User: The target is an addiction module toxin of the RelE/StbE family, from the Microgenomates group. Where does this 68-residue minibinder sit on it?

Target: MDKKFEVYTLKKIDKHLNRIHPNDKKRILGYFVKLYDSPFPKGFDIIKLEGTINSFRARIGKVRIIYTVNYKQKEIIIIKVKYRKNAYRN

Starting binder: ERSPLSFILVRLLRDGDFSEREIKILYRLLRRIARRSSSPEERRAIIRAARRALRARGFTDEEIEELE

The two are predicted to dock like this:
């Protein structure tokens, strides 16, 4: 059966996105849309974050997306969008 | 505090630092989100907001219809 999730972001995500290069934003937004179909879209590097309740990290090129999944309410909340720590400092 | 993803995407469509090509892609993504809405009213609201955002960027109604 199809799992339909509502997708939300924290209000701070605008500030995170302003620091992301446009080409990377396009890939990230594509990933966000896929979350409506599945909390774990196939073909992506996704891990569960230890010590958290249903928080996950997806790696989209140089960018990491952190989000939570609430199965009971069928909600996904996008928490953070950041470049990898060393992606553009090296 | 949280906001529906569609709300953020509409703002990015209107004001984001994107090329015209990227704006067209973003519009199509918003239409996909709208089609997934369980509410016909919400679906219409998202599409109307997305079209207004394109007009604000200088798209004509004909150009918008071509993207649909």
């Amino acid at each position: 059966m199809d799992k339909k999730f509502e997708v939300y972001t924290l209000k701070k995500i605008d500030k995170h996105l302003n620091r992301i290069h446009p080409n990377d934003k396009k890939r990230i937004l594509g990933y966000f849309v896929k979350l409506y179909d599945s909390p774990f879209p196939k073909g992506f590097d996704i891990i569960k974050l230890e010590g958290t309740i249903n928080s996950f990290r997806a790696r989209i090129g140089k960018v990491r997306i952190i989000y939570t999944v609430n199965y009971k309410q069928k909600e996904i909340i996008i928490i953070k969008v950041k470049y990898r720590k060393n992606a553009y400092r090296n | 505090e949280r906001s529906p993803l569609s709300f953020i995407l509409v703002r990015l469509l209107r004001d984001g630092d994107f090329s015209e090509r990227e704006i067209k892609i973003l519009y199509r993504l918003l239409r996909r989100i709208a089609r997934r809405s369980s509410s016909p009213e919400e679906r219409r609201a998202i599409i109307r907001a997305a079209r207004r955002a394109l007009r604000a960027r200088g798209f004509t109604d004909e150009e918008i219809e071509e993207l649909e």

Model: The site spans the target's strand at V7 to L10, nearby strand residues such as E75 and I78, and a helical surface running from K11 to D37. All structures and binding outcomes here are computed predictions, not measurements.

User: Call the best design so far the baseline. Binder R2 lies against target Y8 and forms a salt bridge with E75. Does the R2E variant outperform the starting design?

Model: No, it is predicted to underperform, and has no reliable pose. Putting a negative charge beside target E75 probably contributes.

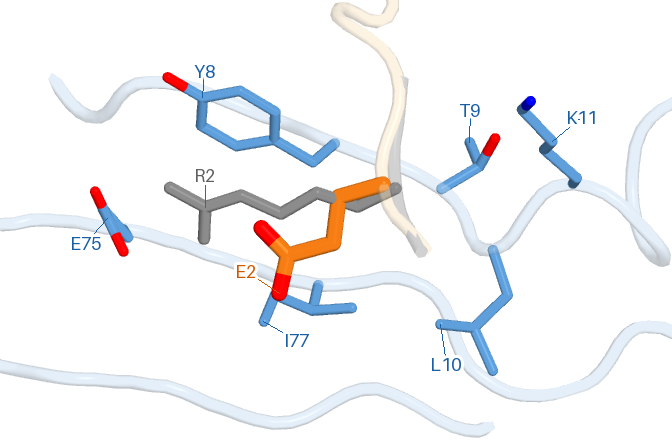
R2E, with the old side chain gray, the new one orange and target residues, including Y8 and E75, blue. The close-ups each come from a single predicted structure, whose polar contacts are dashed; some don't hold up in repeat predictions, and the text doesn't count them.

User: Binder L5 makes a backbone hydrogen bond with target V7 and touches V7, F32 and Y36. L5K would impair recognition. True?

Model: True, predicted recognition is severely impaired. The binder cannot be placed with confidence, possibly because burying a charge among these hydrophobic side chains is costly.

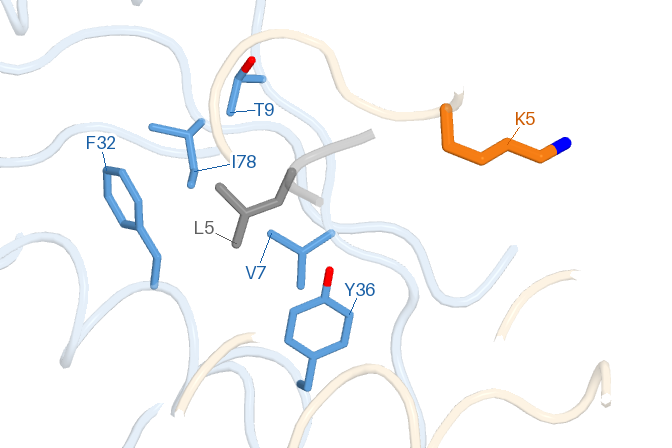
L5K laid onto the earlier pose, beside target V7, F32 and Y36.

User: Back at binder R2, next to target Y8 and E75, would R2M leave binding unaffected?

Model: No, predicted binding drops sharply, again without a dependable pose. Methionine is long but uncharged, so both replacements suggest that arginine's pairing with target E75 matters.

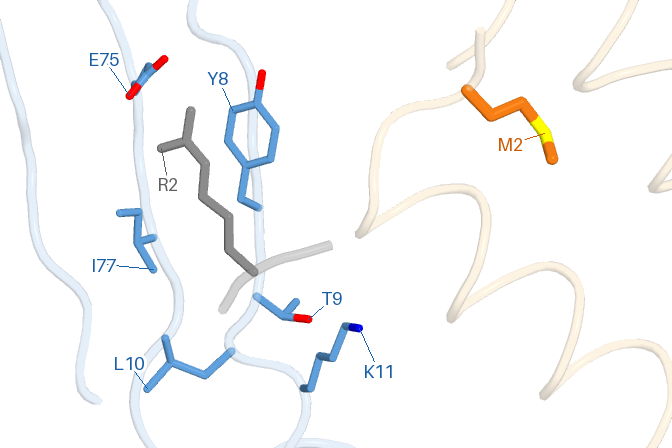
R2M laid onto the earlier pose, beside target Y8 and E75.

User: Binder S6 only grazes target Y36. Would you expect S6A to help engagement?

Model: Yes, it is predicted to help, and joins the baseline. The contact stays marginal, so the gain may instead reflect alanine's greater preference for a helix.

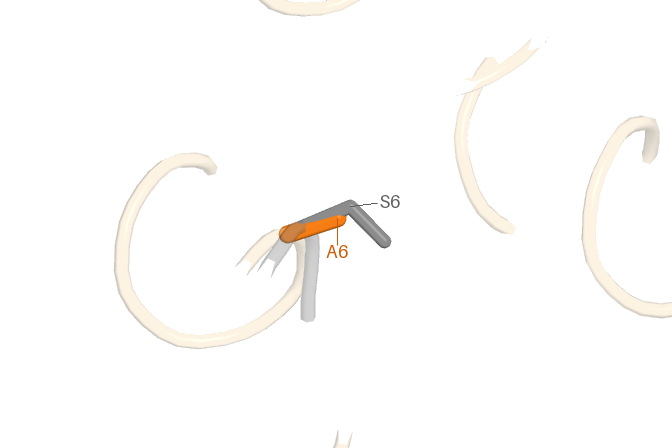
S6A, with no target residue near enough to draw.

User: Binder S3 pairs backbone to backbone with target T9. Does S3I outperform the baseline?

Model: Yes, it outperforms in the predictions and is kept. The hydrogen bond is unchanged. Isoleucine, branched at its beta carbon, favors strands and may steady this short one.

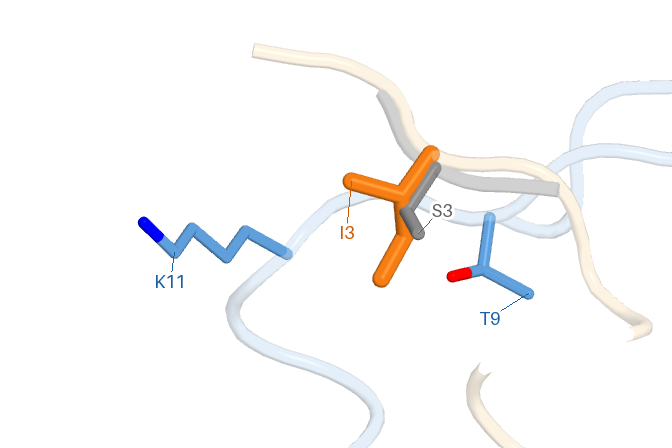
S3I beside target T9 and K11.

User: Binder I33, in the second helix, rests on target Y36. I33S would impair recognition. True?

Model: True, modelled recognition suffers. Serine still touches target Y36 and hydrogen-bonds to it, but binder L5 loses target T9 and I78, and binder E22 loses its packing against target K26. The new bond apparently cannot make up for looser packing.

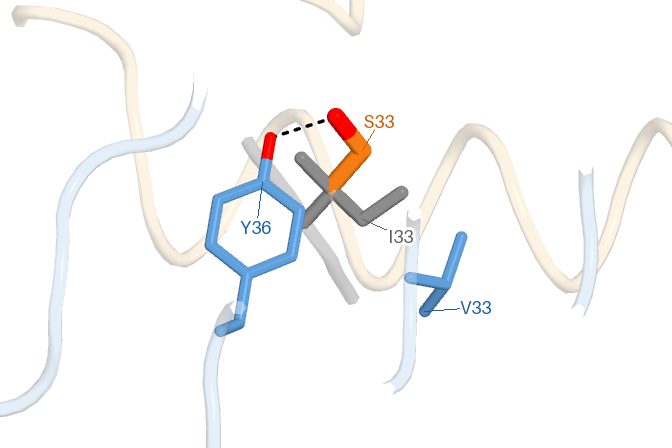
I33S beside target V33 and Y36.

User: Binder L12 contacts target K25 and L29. Is it true that L12K leaves binding unaffected?

Model: Yes, predicted binding is essentially unaffected, so leucine stays. Lysine keeps target L29, forms a salt bridge with D14 and hydrogen-bonds to N18. Repulsion from target K25, and binder L5 losing target I78, may cancel those gains.

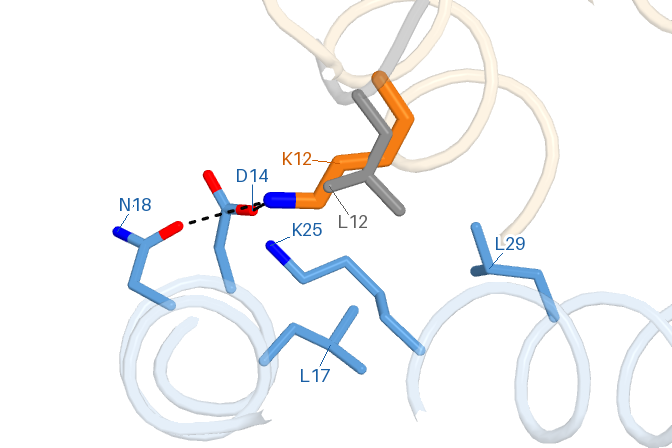
L12K among target D14, N18, K25 and L29.

User: Would you expect I33M to help, where the binder's isoleucine meets target Y36?

Model: No, it is expected to hinder engagement, although methionine reaches both target V33 and Y36. The contacts don't explain this. Since serine also falls short, isoleucine's particular shape may matter.

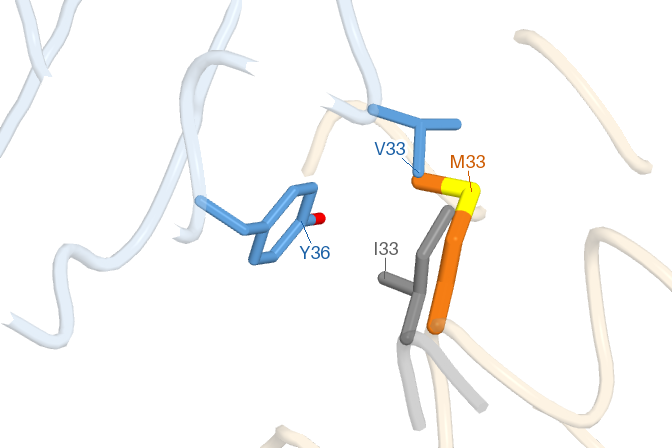
I33M beside target V33 and Y36.

User: Binder L5 now nestles among target V7, T9, F32, Y36 and I78. Does L5A outperform the baseline?

Model: No, they are predicted to perform alike, and leucine remains. Alanine keeps the backbone bond but touches only target V7 and Y36. New contacts may compensate: binder I3 meets target K11, binder L9 meets target V33, and binder A6 gains a backbone hydrogen bond to target Y36.

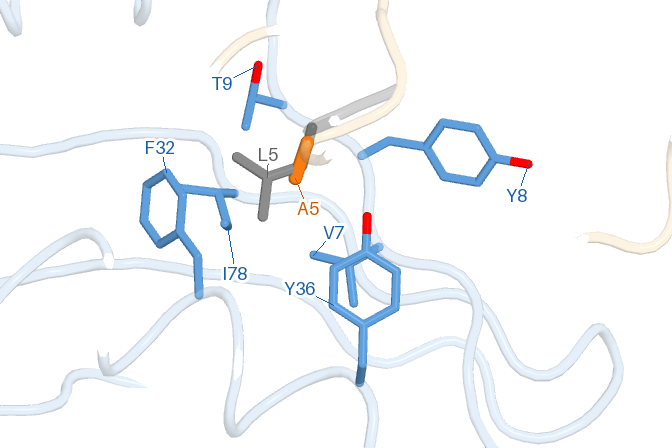
L5A among target V7, F32, Y36 and I78.

User: Binder L5 occupies that same patch, while binder R36 bonds to target Y36's backbone and forms a salt bridge with D37. Together, L5F and R36P would impair recognition. True?

Model: Not true; predicted recognition stays steady, and neither is kept. Phenylalanine trades target I78 for target L29, proline makes no lasting contact, and binder I3 gains target K11. Binder E42 also no longer sits near the like-charged target E6. Gains may offset losses, but the mutations' effects cannot be separated.

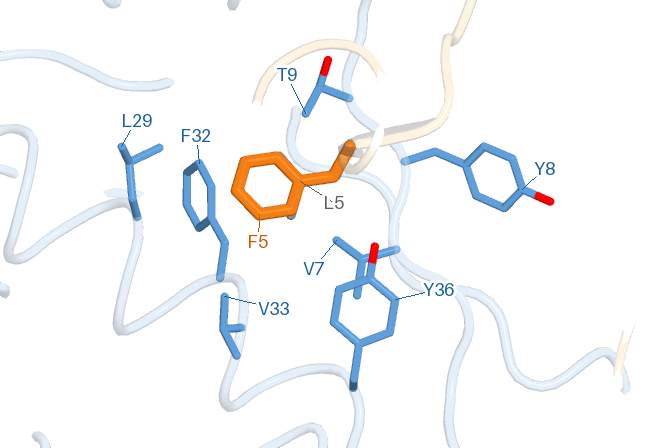
L5F among target V7, L29, F32 and Y36.

User: Binder L29 leans on target V33. Would L29Q leave binding unaffected?

Model: No, predicted binding rises, making this the baseline. Glutamine still touches target V33, while binder A6 gains a backbone hydrogen bond to target Y36 and binder L9 reaches target F32. The benefit may come from the first helix settling differently.

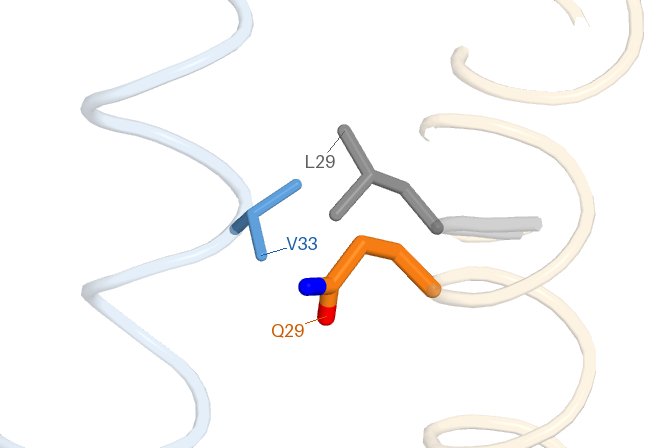
Binder L29Q beside target V33.

User: Binder L26 sits against target L29. Would you expect L26A to help?

Model: Yes, it is predicted to help and is carried forward. Alanine hardly reaches target L29, but binder I3, L5 and I8 gain packing against target T9, Y8 and L17, respectively. Binder P4 loses target Y8, and binder E42 is no longer near target E6. Less bulk may let the binder seat better.

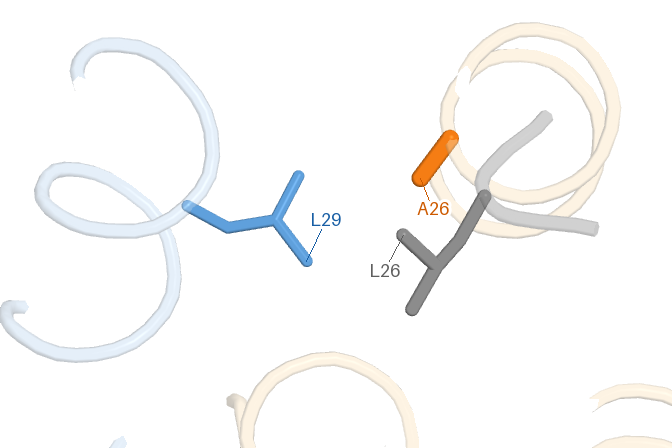
L26A beside target L29.

User: Binder I8 touches target L17, and binder L9 touches target F32. Does a design with I8L and L9M outperform the baseline?

Model: Yes, its computed binding is better, and both are adopted. L8 contacts target T9, I13, D14, L17 and F32, while M9 covers target F32, V33 and Y36. The pair probably fills this surface more fully, though neither can be credited alone.

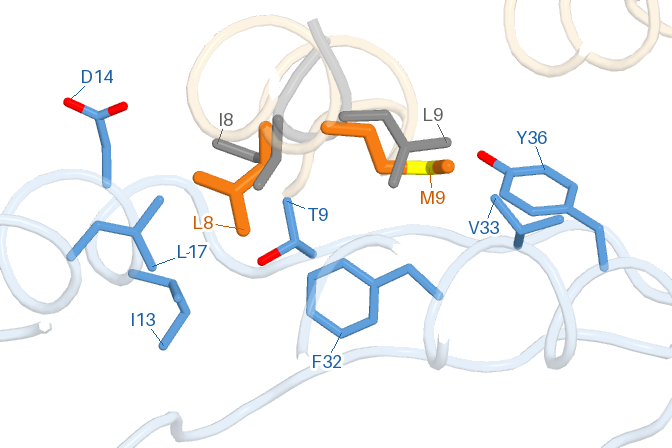
I8L and L9M among target I13, L17, F32 and Y36.

User: Binder L5 now touches target V7, Y8, T9, F32, Y36 and I78. L5F alone would impair recognition. True?

Model: True, and the predicted loss is large. Phenylalanine keeps the backbone bond but loses target Y36. Binder L8 and M9 lose target F32, and binder L12 loses target I28, although M9 gains target L29. The ring may crowd the repacked helix. Its earlier tolerance comes with different neighbors and R36P.

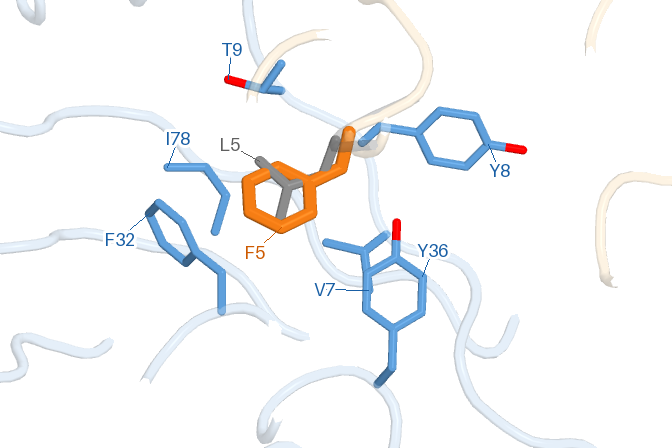
L5F among target V7, F32, Y36 and I78.

User: Binder R11 touches target D14 and L17, forms a salt bridge with D14, and hydrogen-bonds to N18 and D14's backbone. Is binding unaffected by R11I?

Model: Yes, essentially unaffected in the predictions, so arginine stays. Isoleucine keeps only target L17, and binder I3 gains target K11. Arginine also lies near the positive target K25, so relieved repulsion may balance the lost bonds.

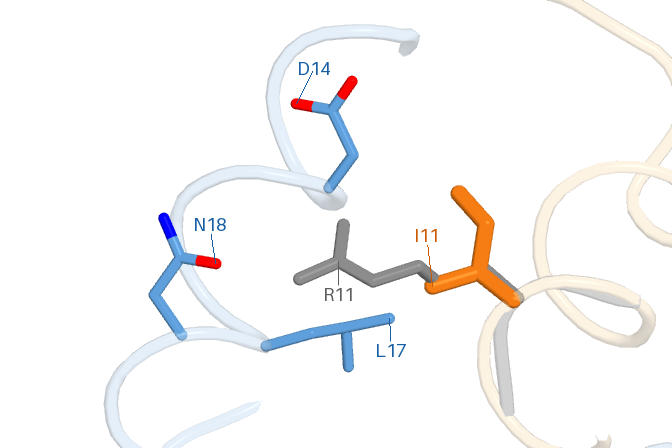
R11I beside target D14, L17 and N18.

User: Binder A26 just brushes target L29. Would you expect A26S to help?

Model: No, modelled engagement seems unaffected, and alanine is retained. Serine makes equally little contact, though binder M9 and L13 gain target L29. Small size seems to matter more here than polarity.

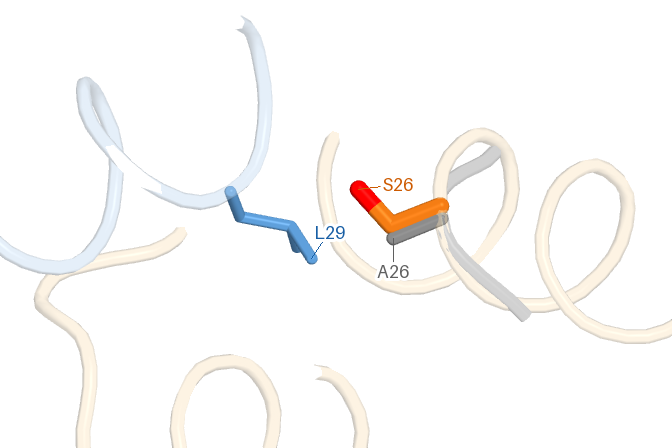
A26S beside target L29.

User: Binder D15 lies against target K25. Does D15N outperform the baseline?

Model: No, their predicted binding is alike, so aspartate stays. Asparagine only skims target P22 and K25, suggesting that this charge contributes little.

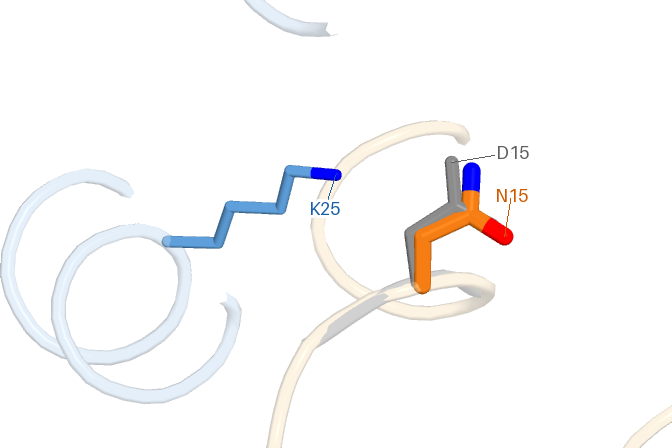
D15N beside target K25.

User: Which design is best overall?

Model: The one carrying S3I, S6A, I8L, L9M, L26A and L29Q. Its predicted binding is far better than the starting design's, and its interface is modelled with confidence.

Final binder: ERIPLAFLMVRLLRDGDFSEREIKIAYRQLRRIARRSSSPEERRAIIRAARRALRARGFTDEEIEELE

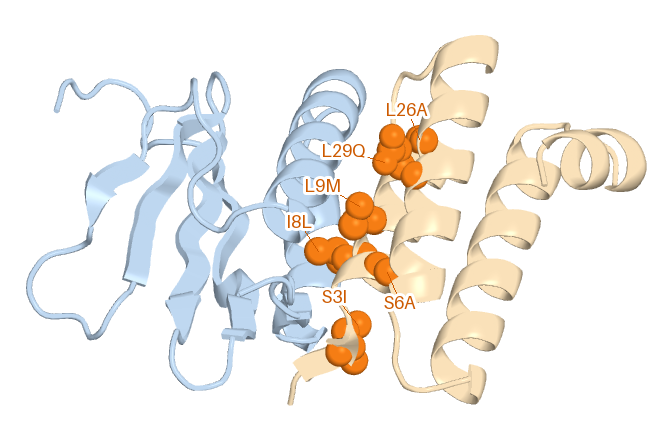
The final complex, with the target pale blue, the binder pale orange and side chains that differ from the start as orange spheres.

User: What does this target want from a binder?

Model: The predictions favor an opening segment whose backbone pairs with target V7, T9 and K11, with arginine at binder position 2 facing target E75 and a strand-forming isoleucine at 3. The first helix supplies the hydrophobic center: binder L5, L8, M9 and L12 surround target F32, with alanine preferred to serine at 6.

In the binder's second helix, they favor a small residue at 26, glutamine at 29 and isoleucine at 33 against target Y36. Modelled salt bridges join binder E22 to target K26, and binder R32 and R36 to target D37, though no design isolates their value. Binder positions 11, 12 and 15 each tolerate the replacement tried, and 5 tolerates alanine in an earlier baseline.

The predictions argue against removing the positive charge at binder position 2, placing lysine at 5, using phenylalanine there alongside L8 and M9, or putting serine or methionine at 33.